User: The target is an acyltransferase from Alphaproteobacteria: MLRSEFLPVRARMRIMRWIGYDIHPSACIWSGAILRSKKLHLGPHAFINIGFFFDGHDHLEIAENVRIGQFVRVLTATHEIGPPDQRCLVGVRSGPVSISKGCWICSSVTILPNINVAEGCVIAAGAVVTRTTTPNGLYAGVPARLVRLLNGHATTTNISQPC

The starting binder is a nanobody: EVQLVESGGGLVQAGGFLRLSCELRGSTLDDKGMAWFRQAPGKEREFVAGMRVLTYYAEFVKGRFTISRDNAKSTVYLQMSSLKPEDTAIYFCARAGMGKDIEDPDSYDYWGRGTQVTVSS

A model of the two together, with the target as the first chain:
């Protein structure tokens, strides 16, 4: 199949910035993203693969050099648990989410409200992040748990493939 | 019209502390970046600390300063501690434009007038 979708991505990204999305010129969002508000910042060289979902209730900051895999979900709102006859209370309780620099968020990860994924983390595919992480950790599972610490040695990163 | 009003500067002894405030008028705090820059006599304006959801600090800060905000008061703070004479400068509050790096002064559309911080030895 032709690579024609690559051309629409660059044009789409320019249009998104023009209409008010806070997206760095070097960042990229591939197709199928659902952004339910403009309360998003996407930093330099950040990349979001297909099917991203952001519920839009509170702010999401994605810092530089973050790589987000396919079908990742970021939730910034929930409801209080009510009594048995109405478990989902009407009021919305929100909290912002941030993904610090250099993180790799693998495919099908879900991030819950009011969470910071600390710098240099890898979140394994299918994980559900229920608590703020510590830096340079590999996290996996439901709920996500620290599997091991990763090498914290800094290196010069290559520029991500452009949109 | 968006305005930024700094306060809290002054004269302080080395090792002391100050808390700078920056009130945002004409808008609300949101996901756009807010930052503190400083300019010493004869030097270029330099980044000190900034924030959106995440916080960012210049290397020379070394944990001595903390940026924070109070959304209800539309105010951003810089808590400075362990002050050194080389921290003497005019401190400016700034609000970023869209899609910009937090540390780049060209990323900022609105600037306050600045507040003087003087650290004596």

Where do they meet?

Model: All structures and outcomes here are predicted, not measured. Numbering runs sequentially along each chain, not by an antibody scheme. The binder's CDR2 loop lies against the target strands bearing H41, E61 and S98. CDR1 touches target H59, and CDR3 meets the target loop bearing G20, D22 and H24.

User: How does the binder fare with D to E at position 31 and D to H at position 101?

Model: It is predicted to fare far worse. Binder D31 rests against target H59, and binder D101 hydrogen-bonds to target H24. The variant has no reliable pose, and neither mutation can be blamed alone.

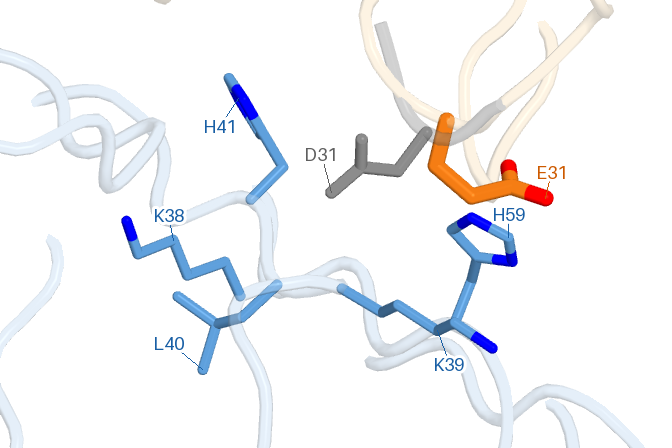
D to E at position 31 is overlaid on the incumbent's pose near target H41 and H59, with the old side chain gray, the new orange and the target blue. Dashes in these pictures mark polar contacts in a single prediction; the text goes by what most predictions agree on, which may be fewer bonds.

User: What does G to N at position 97 do to binding?

Model: It leaves predicted binding about unchanged, so the starting design stays. This CDR3 glycine only grazes target D22, and asparagine finds no lasting partner. Binder L54 loses contact with target S100, apparently at little cost.

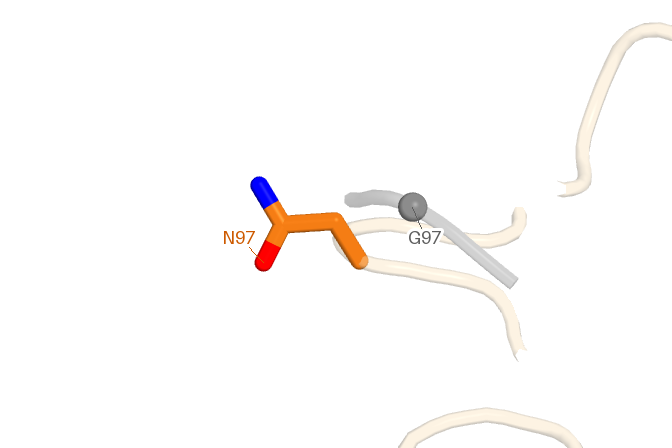
G to N at position 97 is shown with the incumbent overlaid on the new pose.

User: How is binding favourability affected by D to N at position 30, L to S at position 54 and M to V at position 98?

Model: Computed favourability drops sharply. Binder D30 brushes target H59, binder M98 meets target G20 and D22, and binder L54 nestles against target E61, S98 and S100. Losing leucine's bulk could matter, but no dependable pose confirms it.

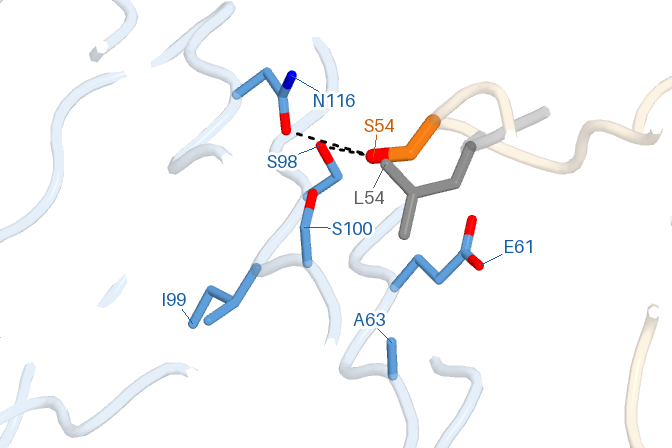
L to S at position 54 appears beside target E61, S98 and S100.

User: Is L to Q at position 54 with Y to T at position 56 a downgrade?

Model: Yes, a large predicted downgrade, with no settled placement. Both original residues touch target E61, leucine hydrogen-bonding through the backbone and tyrosine through its side chain. Glutamine is more polar, and threonine probably cannot reach as far.

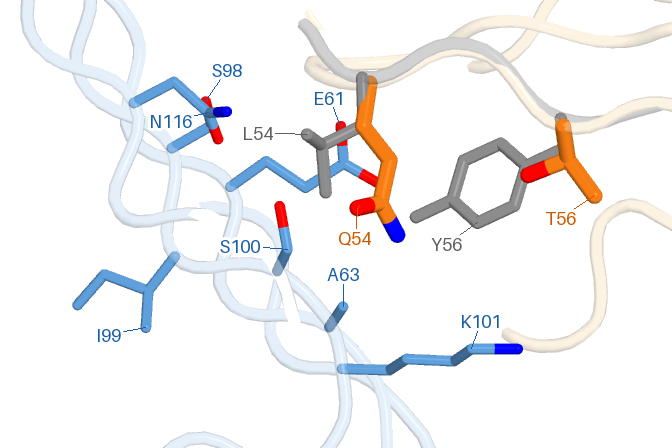
L to Q at position 54 and Y to T at position 56 are overlaid on the incumbent's pose near target E61 and S98.

User: Does D to E at position 30 with L to N at position 54 improve or worsen binding?

Model: It greatly worsens modelled binding, leaving the pose uncertain. With binder D30 so peripheral, suspicion again falls on replacing leucine's hydrophobic packing with a polar group, though that change is not isolated.

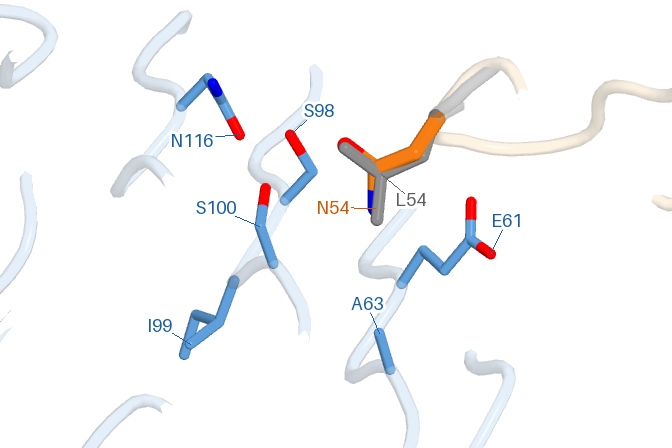
L to N at position 54 is overlaid on the incumbent's pose near target E61 and S98.

User: How would binding shift with Y to L at position 56?

Model: It is expected to weaken greatly. This mutation alone unsettles the pose. Tyrosine leans on target E61 and hydrogen-bonds to it, so the missing ring, hydroxyl or both probably matter.

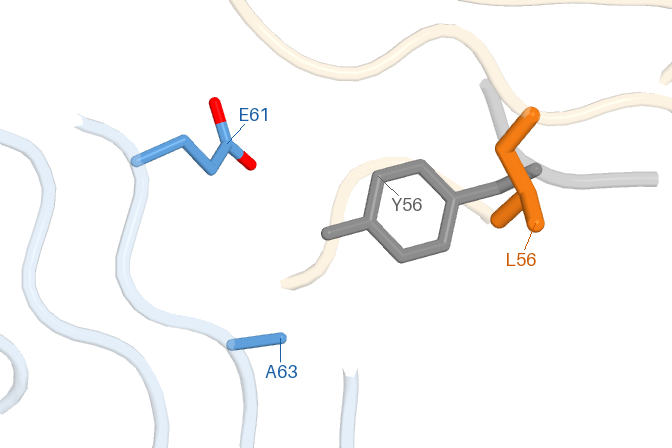
Y to L at position 56 appears beside target E61 and A63.

User: How does a variant with V to R at position 53, G to R at position 99 and D to Q at position 101 fare?

Model: Far worse in the prediction, with no convincing pose. Binder V53 fits among target H59, E61, P96 and S98, while binder G99 makes a backbone hydrogen bond to target D22. Arginines may crowd both spots, and glutamine may disturb the bond to target H24.

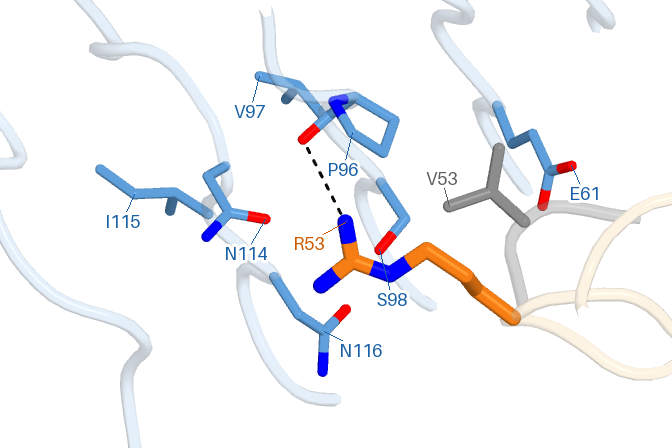
V to R at position 53 appears beside target E61, P96 and S98.

User: Explain what V to P at position 53 does to binding.

Model: It severely impairs predicted binding. Valine makes a backbone hydrogen bond to target E61. Proline lacks an amide hydrogen and constrains the loop, which could explain why no clear pose emerges.

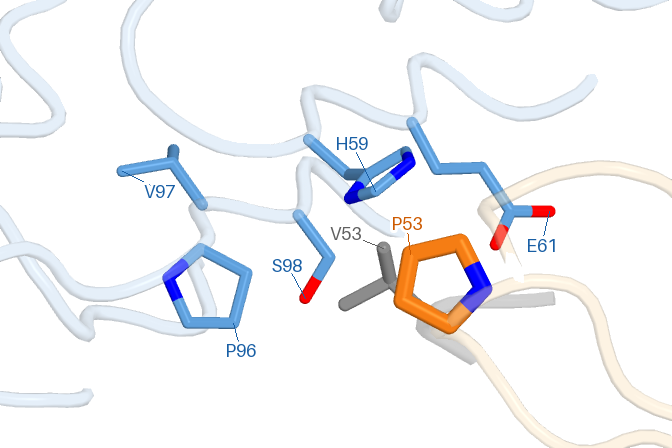
V to P at position 53 is overlaid on the incumbent's pose near target H59, E61 and P96.

User: How does G to R at position 97 affect binding favourability?

Model: Computed favourability is essentially unaffected, and the incumbent stays. Although glycine skims target D22, arginine forms no steady contact, so a nearby opposite charge does not guarantee a salt bridge.

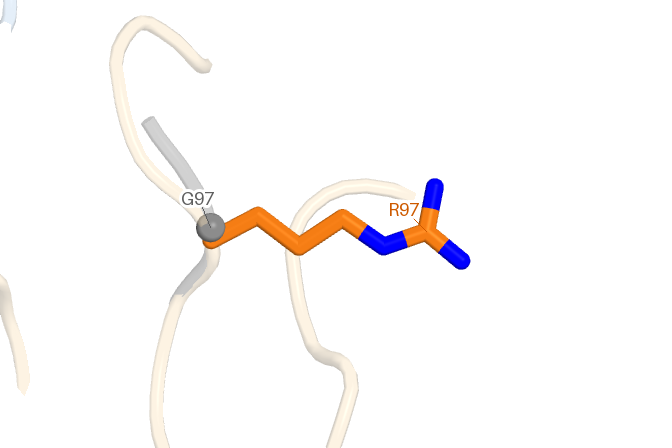
G to R at position 97 is shown in close-up.

User: Is combining D to S at position 31, Y to F at position 56 and G to Y at position 99 a downgrade?

Model: Yes, a steep predicted one, without a trustworthy pose. Phenylalanine lacks the hydroxyl that bonds to target E61, serine offers target H59 less surface, and tyrosine may crowd target D22. Any of these could contribute.

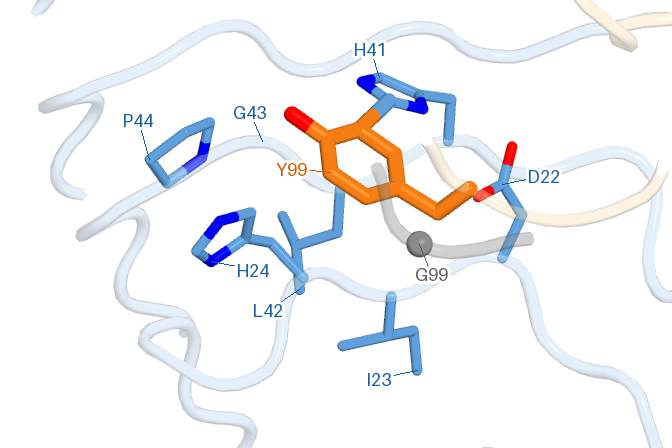
G to Y at position 99 appears beside target D22 and H24.

User: Does M to V at position 98 alone improve or worsen binding?

Model: Neither; it is predicted to be neutral and is not kept. Valine still touches target D22 but no longer reaches target G20. The earlier triple mutant containing it therefore probably suffers from its other changes, or their combination.

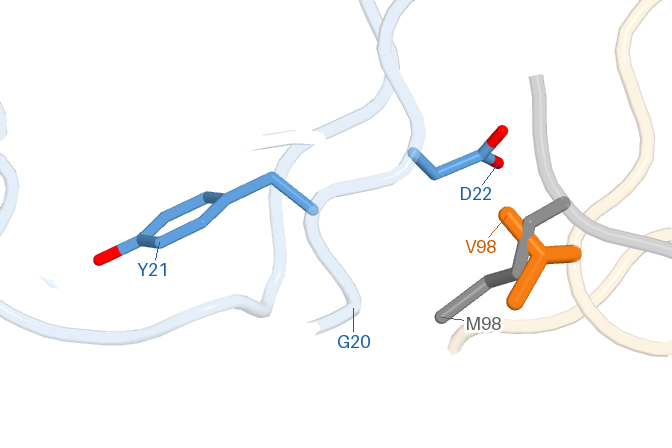
M to V at position 98 appears beside target G20 and D22.

User: How would binding shift with R to Y at position 52, V to G at position 53 and G to S at position 99?

Model: It is expected to weaken drastically, with no firm placement. Binder R52 hydrogen-bonds to target H41 and forms a salt bridge with target E61. The variant removes that charge, valine's packing and glycine's flexibility beside target D22, so the causes are entangled.

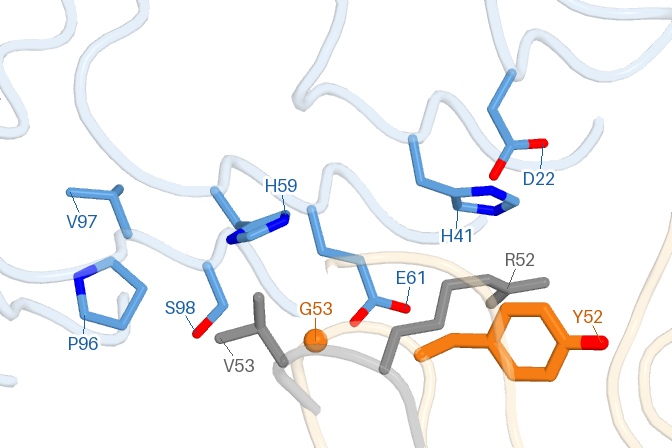
R to Y at position 52 and V to G at position 53 are overlaid on the incumbent's pose near target H41 and E61.

User: How does D to Y at position 30 with R to Y at position 52 fare?

Model: About equally in the prediction, so the starting design remains. Binder Y52 gives up the salt bridge but hydrogen-bonds to the backbone of target K39 and L40. Binder Y30 gains packing and a backbone hydrogen bond with target H59, which binder D31 stops touching. Gains may offset losses.

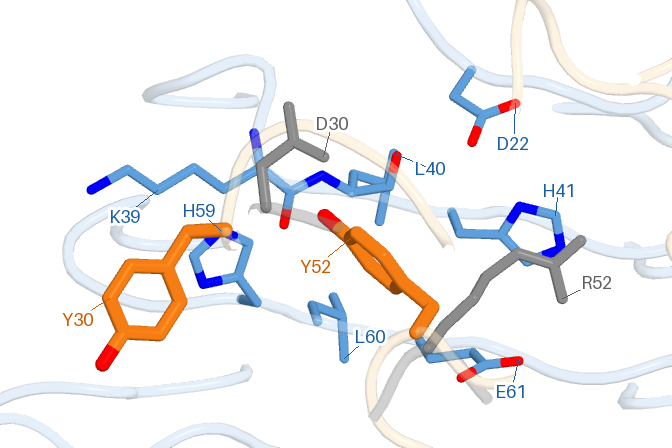
R to Y at position 52 and D to Y at position 30 appear beside target K39, L40 and H59.

User: What does D to N at position 31 do to binding?

Model: It enhances predicted binding, and this variant becomes the incumbent. Both side chains rest against target H59, so contacts do not explain the gain. Removing a negative charge may help at a site with several acidic residues.

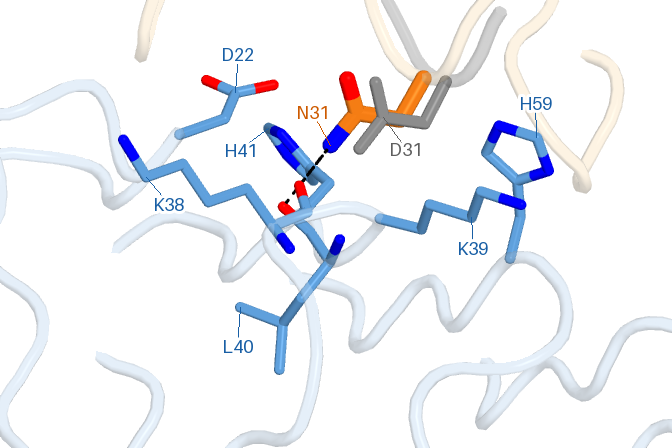
D to N at position 31 appears beside target H41 and H59.

User: How is binding favourability affected by N to T at position 31, L to N at position 54 and G to N at position 99?

Model: Computed favourability falls steeply, and the pose becomes unreliable. The replaced residues touch target H59, E61 and D22, respectively. The result echoes earlier losses involving binder L54 and G99 without separating them.

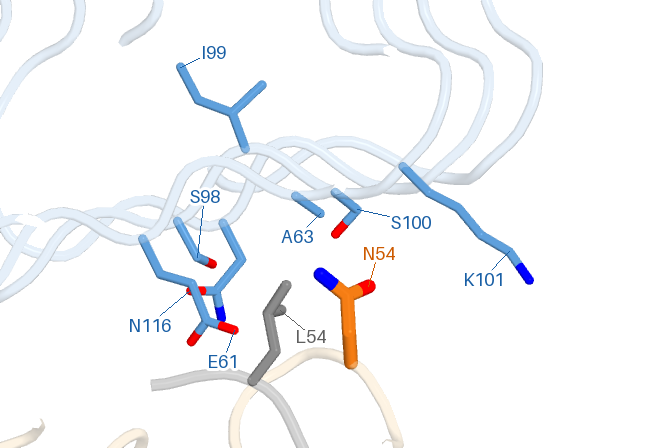
L to N at position 54 appears beside target E61 and S98.

User: Is combining N to W at position 31, V to I at position 53 and A to L at position 96 a downgrade?

Model: No, a predicted upgrade, and all three carry forward. Binder W31 keeps target H59 and reaches target P96, while binder I53 retains valine's contacts and adds target L60. Binder position 96 has no steady contact either way. Broader hydrophobic packing may help, but no single mutation earns the credit.

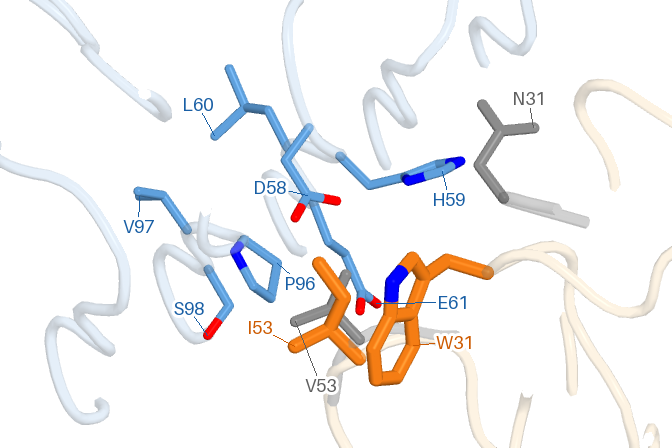
V to I at position 53 and N to W at position 31 appear beside target H59, L60 and P96.

User: Does M to K at position 98 with S to G at position 107 improve or worsen binding?

Model: It improves modelled binding, and both are kept. Lysine preserves packing against target G20 and D22 and adds a hydrogen bond to that glycine's backbone. Its charge may also suit the aspartate. Binder position 107 makes no lasting contact before or after, but could contribute indirectly.

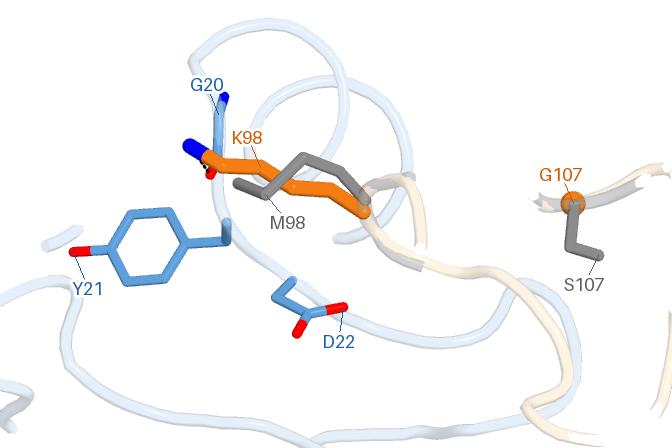
M to K at position 98 and S to G at position 107 are shown with target G20, Y21 and D22.

User: Which design is best overall?

Model: This one, predicted to bind far better than the start: EVQLVESGGGLVQAGGFLRLSCELRGSTLDWKGMAWFRQAPGKEREFVAGMRILTYYAEFVKGRFTISRDNAKSTVYLQMSSLKPEDTAIYFCARLGKGKDIEDPDGYDYWGRGTQVTVSS

It carries W31, I53, L96, K98 and G107, and its interface is modelled confidently.

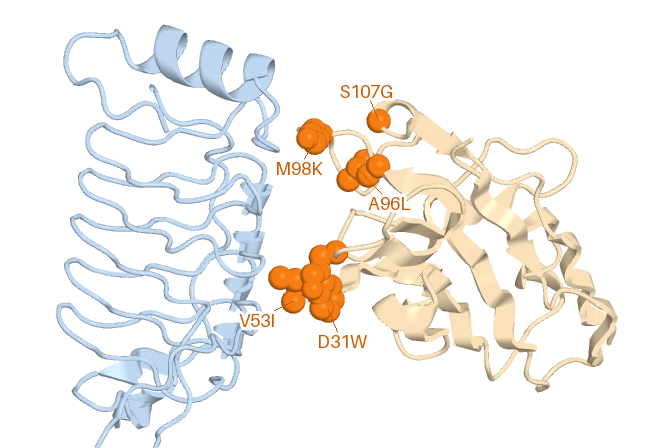
The final complex shows the target pale blue, the binder pale orange and the changed side chains as orange spheres.

User: What does this target want from a binder?

Model: The predictions favour a CDR2 built around target E61: a branched hydrophobic residue at binder position 53 and leucine at 54, both making backbone hydrogen bonds, and tyrosine at 56. Arginine at 52 supplies a salt bridge, though tyrosine is tolerated there alongside binder Y30.

On the flanks, they favour asparagine or tryptophan at binder position 31 against target H59, and binder K98, G99 and D101 along target G20, D22 and H24. Support for the tryptophan and those CDR3 residues comes from combined mutations.

They disfavour proline at binder position 53 and leucine at 56. Polar residues at 54 and anything larger than glycine at 99 also look risky, although these appear only alongside other changes.